User: The target is a single-stranded DNA-binding protein from Synechococcales: MTASITLVGRAATPLAAVFYESGSVRVTFAVTINRRRFGGPSEPFFLELWGKPAQRAHDEVQLGALIGVVGDLRMQDGKPWILVDRLEVLCAPCSDAAEVA

The starting antibody Fv is: VH: EVQLQESGPSLVKPSQTLSLTCSVTGDSITDFDWSWIRKFPGNKLEYMGYIDYEGKTAYHPSLKSRISITRDTSKNQYYLQLNSVTTEDTATYYCARYNFHYWGQGTSVTVSS VL: DIVLTQSPATLSVTPGDSVSLSCRASQSVSNELHWYQQKSHESPRLLIKYASTRASGIPSRFSGSGSGTDFTLSINSVETEDFGMYFCQQILSSPVTFGGGTKLEIK

The two are predicted to dock like this:
Amino acid sequence: MTASITLVGRAATPLAAVFYESGSVRVTFAVTINRRRFGGPSEPFFLELWGKPAQRAHDEVQLGALIGVVGDLRMQDGKPWILVDRLEVLCAPCSDAAEVA
Amino acid sequence: EVQLQESGPSLVKPSQTLSLTCSVTGDSITDFDWSWIRKFPGNKLEYMGYIDYEGKTAYHPSLKSRISITRDTSKNQYYLQLNSVTTEDTATYYCARYNFHYWGQGTSVTVSS
Amino acid sequence: DIVLTQSPATLSVTPGDSVSLSCRASQSVSNELHWYQQKSHESPRLLIKYASTRASGIPSRFSGSGSGTDFTLSINSVETEDFGMYFCQQILSSPVTFGGGTKLEIK
Repeated sequence: MTASITLVGRAATPLAAVFYESGSVRVTFAVTINRRRFGGPSEPFFLELWGKPAQRAHDEVQLGALIGVVGDLRMQDGKPWILVDRLEVLCAPCSDAAEVA
Repeated sequence: EVQLQESGPSLVKPSQTLSLTCSVTGDSITDFDWSWIRKFPGNKLEYMGYIDYEGKTAYHPSLKSRISITRDTSKNQYYLQLNSVTTEDTATYYCARYNFHYWGQGTSVTVSS
Repeated sequence: DIVLTQSPATLSVTPGDSVSLSCRASQSVSNELHWYQQKSHESPRLLIKYASTRASGIPSRFSGSGSGTDFTLSINSVETEDFGMYFCQQILSSPVTFGGGTKLEIK
């Protein structure tokens, strides 16, 4: 039905949060995987977050932060989107580059 | 993959309490918000309410006096109770994750003497 | 409650026809308007989210437009698998509400 994906990348856009009257929260932003050895960053993956992962992203993720996500990969209007199931903040944006691996 | 499945009685007598279970696999119910929706015989959809990832609830105002949504995190299930049912509560009942990408298959409930 | 009014209530068409379904909100819902298809004995299927974004796996013959209070779902060249109910939904204001539906049926 959908593909499951796990990736590590950096927040590439500011987070957009919507807080609904119901109390639900949605967060959207983009993440890129940097592959410097042969070129620049990958095309962005667009993230859609709801519930606890959304609140966590709103509270903890800054532009450039290194994050891990697990979710369902979906193609929407020709662009890769991830409906996120889990999010972990791995590193703050301005420190070491975990991407060297 | 996230899957939701409704279960419960298909027939309930008027004035009794309708009790339904939504069994969730592929997600922890403590990570997301979970909802109940029903479709009446005339194909009208009504959002009934939800339970959020912290266990807090919000209900449609028209149902607030009769509805209760609860959960059991150890079973990864959440529940609908609708008190004092009448024939007007005859519907197909769905559970769904709040983002509405994931729905159960629905369970038909008839309220009749 | 935000009332969503769908029109027409029923569309009778021949496969190959193109159709437009209307959803009008009693007050602005910005772009928080979503479209669902429901075939007999199935769950609702998300078609269009946020007024105009096609959900994953939805054929390109489906498209959505509009913002604020007036929204349109368009189906170019209806196929036999497209017959069924279509609902709009808003999530901006509590409670979440659905439109009354449009039945797309074979002529």

Where does it sit?

Reply: It covers target strands bearing Tyr20, Arg26, Glu48, Trp50, Leu83 and Asp85, the loop at Glu21 and Ser22, and the helix at Lys52. Numbering is sequential along each chain; antibody residues are marked VH or VL, and unmarked ones are the target's. All structures and binding outcomes here are computed, and none has been measured.

User: What does VL p.Glu32Leu do?

Reply: VL Glu32 forms a salt bridge with Arg26 and hydrogen-bonds to Tyr20 while lying against it. Computed binding goes down sharply. No reliable pose emerges, but leucine can supply neither polar bond, which probably explains the loss.

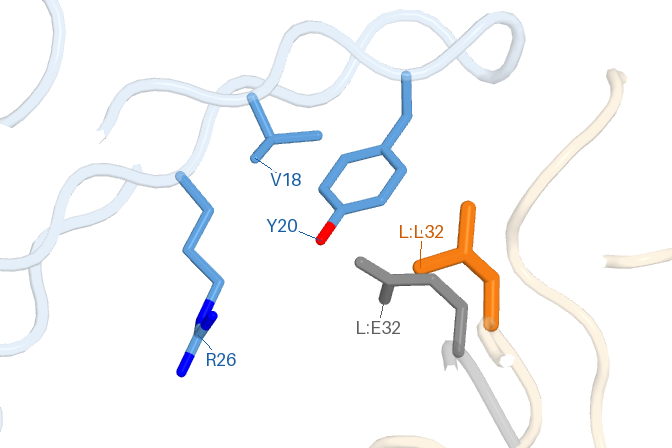
VL p.Glu32Leu beside Val18, Tyr20 and Arg26, with the old side chain gray, the new one orange and target residues blue. These views use one predicted model apiece and draw its polar contacts as dashes; the text follows the consensus of the predictions, so the two can differ.

User: And VH p.Phe32Val?

Reply: VH Phe32 rests against Pro53 and Asp85. Here too, computed binding falls a long way. The complex cannot be placed confidently; valine may be too short to span this gap.

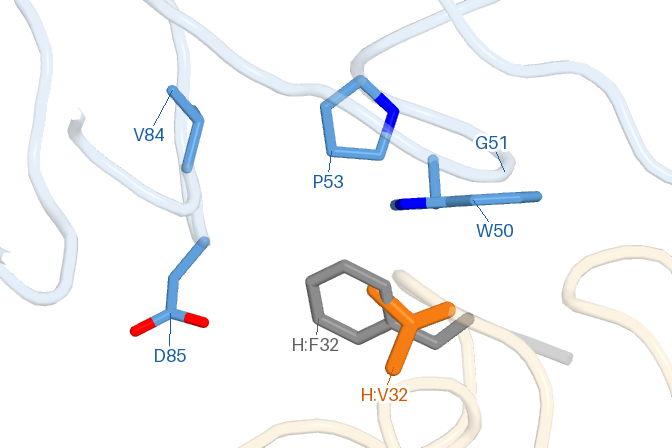
VH p.Phe32Val with Trp50, Pro53 and Asp85.

User: What about VH p.Tyr50Asn + VL p.Glu32Tyr?

Reply: VH Tyr50 lies on Ser22 and bonds to its backbone, while VL Glu32 holds Tyr20 and Arg26. The pair sends computed binding far down, leaving no trustworthy pose. Either substitution could be responsible, though both mutants lacking the VL Glu32 charge fare badly.

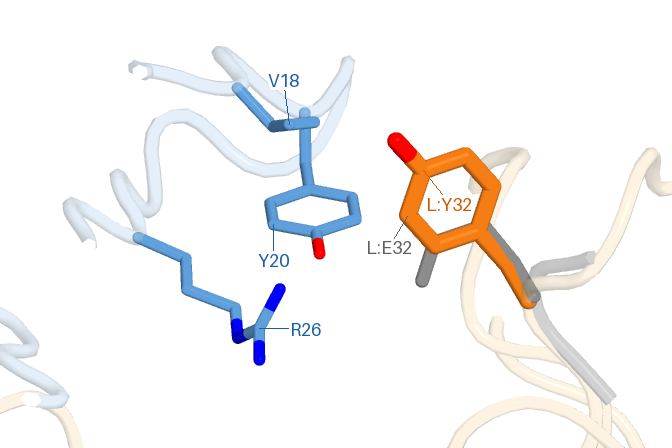
VL p.Glu32Tyr near Tyr20 and Arg26.

User: How does VH p.Asn99Gly fare?

Reply: VH Asn99, in CDR-H3, presses against Trp50. Computed binding goes up, making this the best design so far. Glycine only grazes Trp50, but VH Phe32 now reaches that ring, VH Tyr98 settles against Ser22, and VL Tyr50 against Glu48. Removing the side chain seemingly lets its neighbors fit closer.

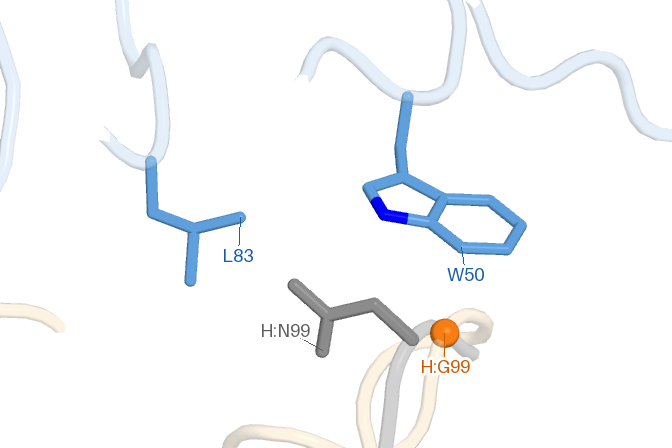
VH p.Asn99Gly with Trp50 and Leu83.

User: With VH Gly99 kept, what does VH p.Tyr53Glu + VL p.Lys49Tyr do?

Reply: VH Tyr53 covers Gly51 and Lys52; VL Lys49, a framework residue, pairs with Glu48 and bonds to Gln76. Computed binding drops steeply. Without a dependable pose, the lost ring and the lost salt bridge are both plausible causes.

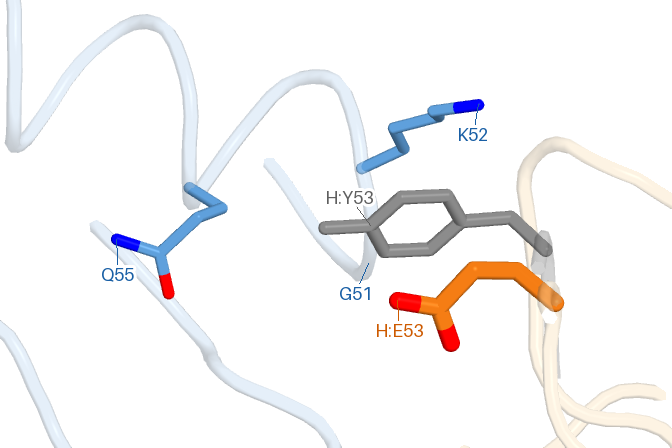
VH p.Tyr53Glu near Gly51, Lys52 and Gln55.

User: And VH p.Phe32Gln?

Reply: VH Phe32 now touches Trp50, Pro53 and Asp85. Computed binding holds about level, and the substitution is not kept. Glutamine merely brushes those residues, and VL Leu92 loses contact with Tyr20 and Glu21. Its greater length may explain why it is tolerated where valine was not, although valine was tried before VH Gly99.

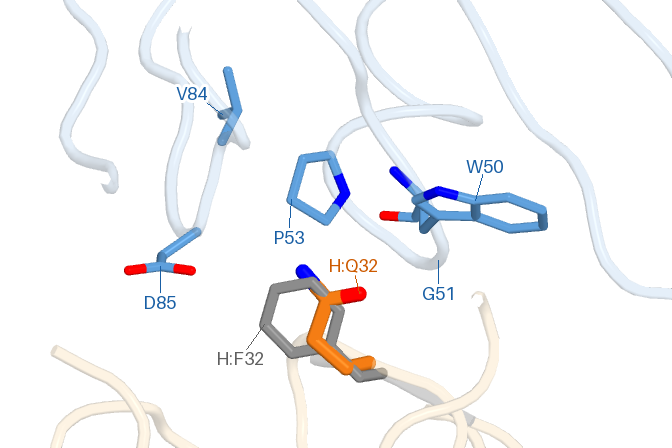
VH p.Phe32Gln with Trp50, Pro53 and Asp85.

User: What happens with VH p.His101Phe + VL p.Ile91Leu?

Reply: VH His101 leans on Leu83, and VL Ile91 on Tyr20 and Trp50. Together the substitutions lower computed binding. Both retain those contacts, and phenylalanine adds Glu48, though it cannot hydrogen-bond to it. VH Tyr98 stops resting on Ser22 and VL Leu92 loses its backbone bond to Glu21, suggesting a disturbed fit at that loop.

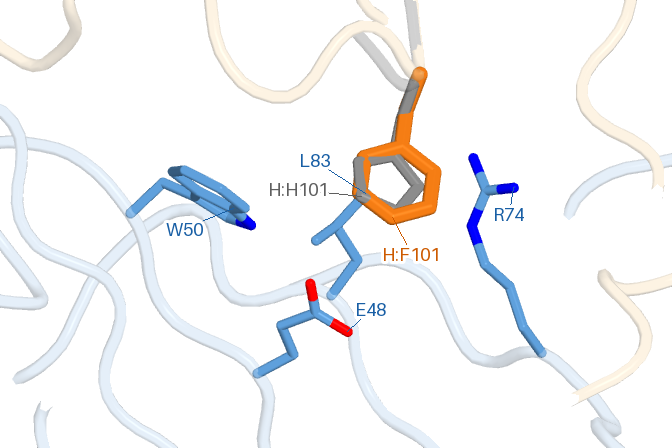
VH p.His101Phe among Glu48, Trp50, Arg74 and Leu83.

User: And VH p.Asp31Tyr + VH p.His101Glu?

Reply: VH Asp31 bonds to Lys52 backbone to backbone, and VH His101 touches Leu83. Computed binding is essentially unchanged, so neither is adopted. Tyrosine keeps the backbone bond and spreads over Lys52, Pro53 and Arg86, while glutamate brings a like charge close to Glu48. Gains and losses may cancel.

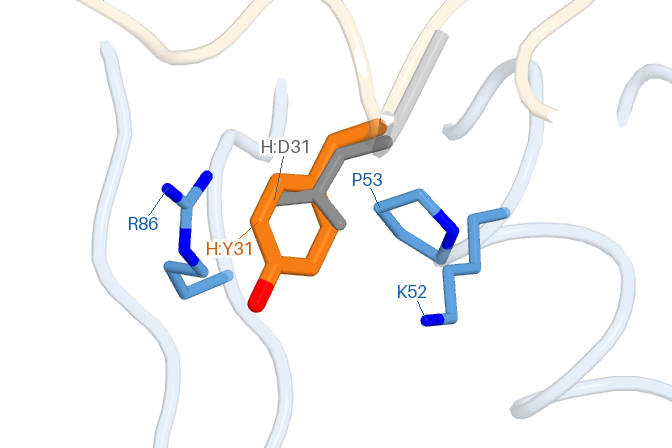
VH p.Asp31Tyr with Lys52, Pro53 and Arg86.

User: How about VH p.His101Lys + VL p.Tyr50Trp?

Reply: Alongside the VH His101 contact with Leu83, this alters VL Tyr50, which hydrogen-bonds to Arg26 and Glu48. Computed binding goes down. Tryptophan reaches Thr28 and Trp81 but makes neither bond, and lysine sits near the positive Arg74. Either could outweigh the added surface.

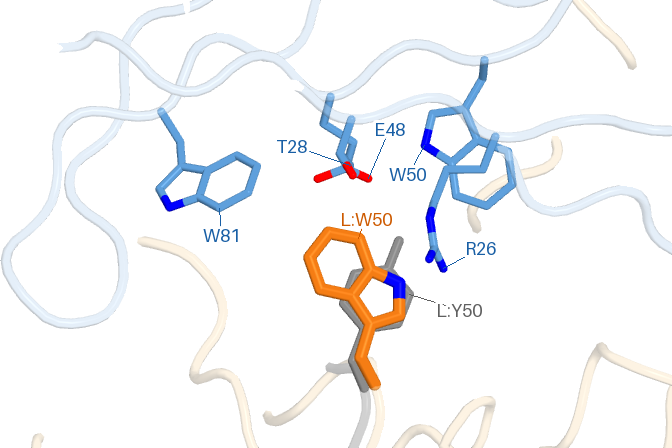
VL p.Tyr50Trp with Arg26, Thr28, Glu48 and Trp81.

User: What does VH p.Phe32Gln + VH p.His101Tyr give?

Reply: VH Phe32 lies against Trp50, Pro53 and Asp85, and VH His101 against Leu83. Computed binding rises, and both substitutions enter the best design so far. Glutamine bonds to the Asp85 backbone; tyrosine keeps Leu83 and hydrogen-bonds to Glu48. Since glutamine alone was neutral, the gain probably comes from tyrosine, whose hydroxyl suits an acidic neighbor, or from the combination.

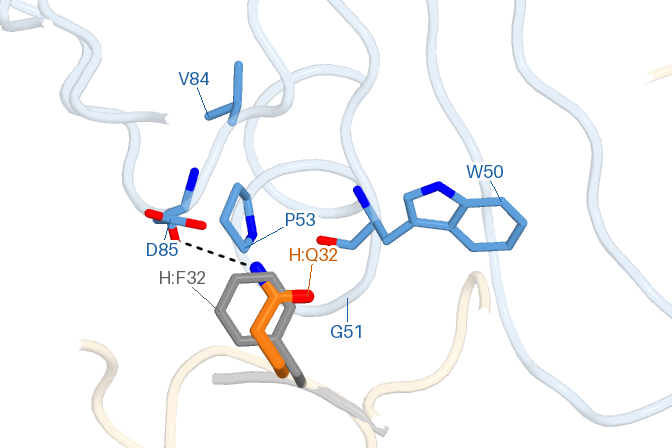
VH p.Phe32Gln beside Trp50, Val84 and Asp85.

User: From there, what about VH p.Ala58His + VL p.Ser93Gly?

Reply: VH Ala58 has no lasting target contact, and VL Ser93 only skims Glu21. Up goes computed binding, so both are carried forward. Histidine reaches the Ser22 backbone with a hydrogen bond, while glycine still skims Glu21. The new bond is a plausible cause, but glycine's flexibility could also contribute.

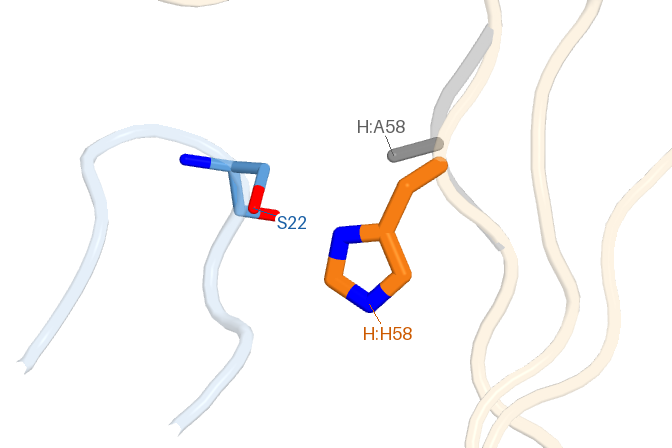
VH p.Ala58His with Ser22.

User: And VH p.Gly99Phe + VH p.Tyr102Gly?

Reply: VH Gly99 grazes Trp50, while VH Tyr102 bonds to Asp72 and rests on Leu83. Computed binding goes down heavily. Phenylalanine meets Ser24 and Trp50, but glycine makes no stable contact, and VH Tyr98 loses its hold on Ser22 and Ser24. Crowding at one position and a gap at the other may both matter.

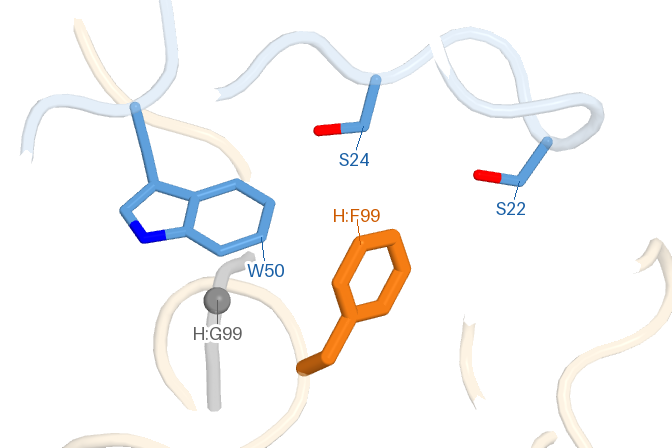
VH p.Gly99Phe near Ser22, Ser24 and Trp50.

User: What does VH p.Gly26Ser do?

Reply: VH Gly26 makes only glancing contact with Asp85. Computed binding hardly moves, and glycine stays. Serine is just as peripheral, which likely explains the indifference.

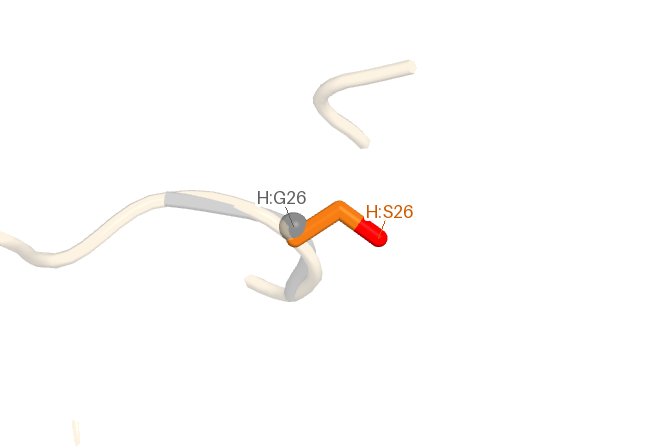
VH p.Gly26Ser, with no target residue close enough to be drawn.

User: And VH p.Gln32Phe + VH p.His58Ala?

Reply: VH Gln32 now bonds to the backbones of Val84 and Asp85, and VH His58 to that of Ser22. Restoring the starting residues brings computed binding down. Phenylalanine returns to Trp50, Pro53 and Asp85, and alanine scarcely reaches Ser22. The lost hydrogen bonds probably matter, though their shares cannot be separated.

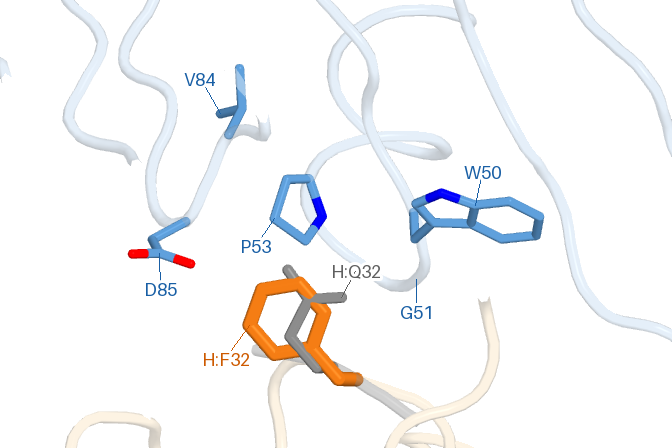
VH p.Gln32Phe with Trp50, Pro53, Val84 and Asp85.

User: What about VH p.Tyr50Asn + VL p.Ser94Arg?

Reply: VH Tyr50 bonds to the Ser22 and Ser24 backbones, and VL Ser94 holds Glu21 through its own backbone. This mutant shows a decline in computed binding. Arginine keeps that bond without gaining a salt bridge, while asparagine appears too short to replace tyrosine's bonds. VH Gln32 also loses Val84 and Asp85. Both mutants carrying VH Asn50 do worse, but neither isolates it.

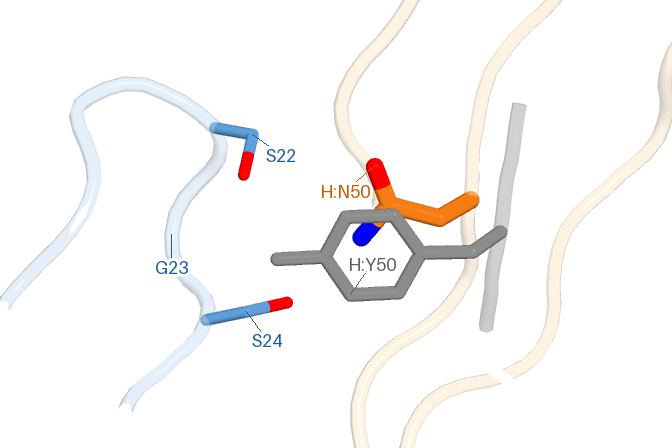
VH p.Tyr50Asn near Ser22, Gly23 and Ser24.

User: Which design is best overall?

Reply: It carries VH p.Phe32Gln + p.Ala58His + p.Asn99Gly + p.His101Tyr and VL p.Ser93Gly. Its computed binding is far above the start, with a confidently predicted interface.

Its sequence is: VH: EVQLQESGPSLVKPSQTLSLTCSVTGDSITDQDWSWIRKFPGNKLEYMGYIDYEGKTHYHPSLKSRISITRDTSKNQYYLQLNSVTTEDTATYYCARYGFYYWGQGTSVTVSS VL: DIVLTQSPATLSVTPGDSVSLSCRASQSVSNELHWYQQKSHESPRLLIKYASTRASGIPSRFSGSGSGTDFTLSINSVETEDFGMYFCQQILGSPVTFGGGTKLEIK

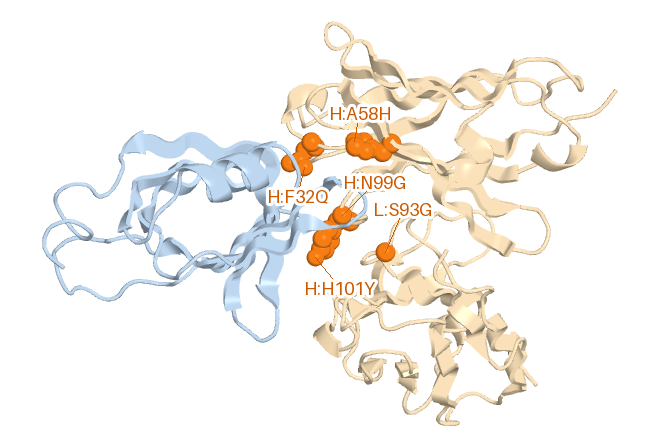
The final complex, with the target pale blue, the binder pale orange and changed side chains as orange spheres.

User: What does this target want from a binder?

Reply: The predictions favor an acid at VL 32 facing Arg26 and Tyr20, and a tiny residue at VH 99 beside Trp50. Less certainly, because the substitutions came in pairs, they favor VL Lys49, VL Tyr50 and VH Tyr101 around Glu48, VH Tyr102 against Asp72 and Leu83, and VH Tyr53 over Gly51 and Lys52. Exposed target backbone seems to suit hydrogen-bonding side chains with enough reach: VH Tyr50 and VH His58 at Ser22, and VH Gln32 at Val84 and Asp85.

They argue against removing the VL 32 charge, putting valine at VH 32, crowding VH 99, or trading bonded tyrosines for residues that merely add surface or fall short. A charge at VH 101, between Glu48 and Arg74, shows no predicted benefit in either pairing.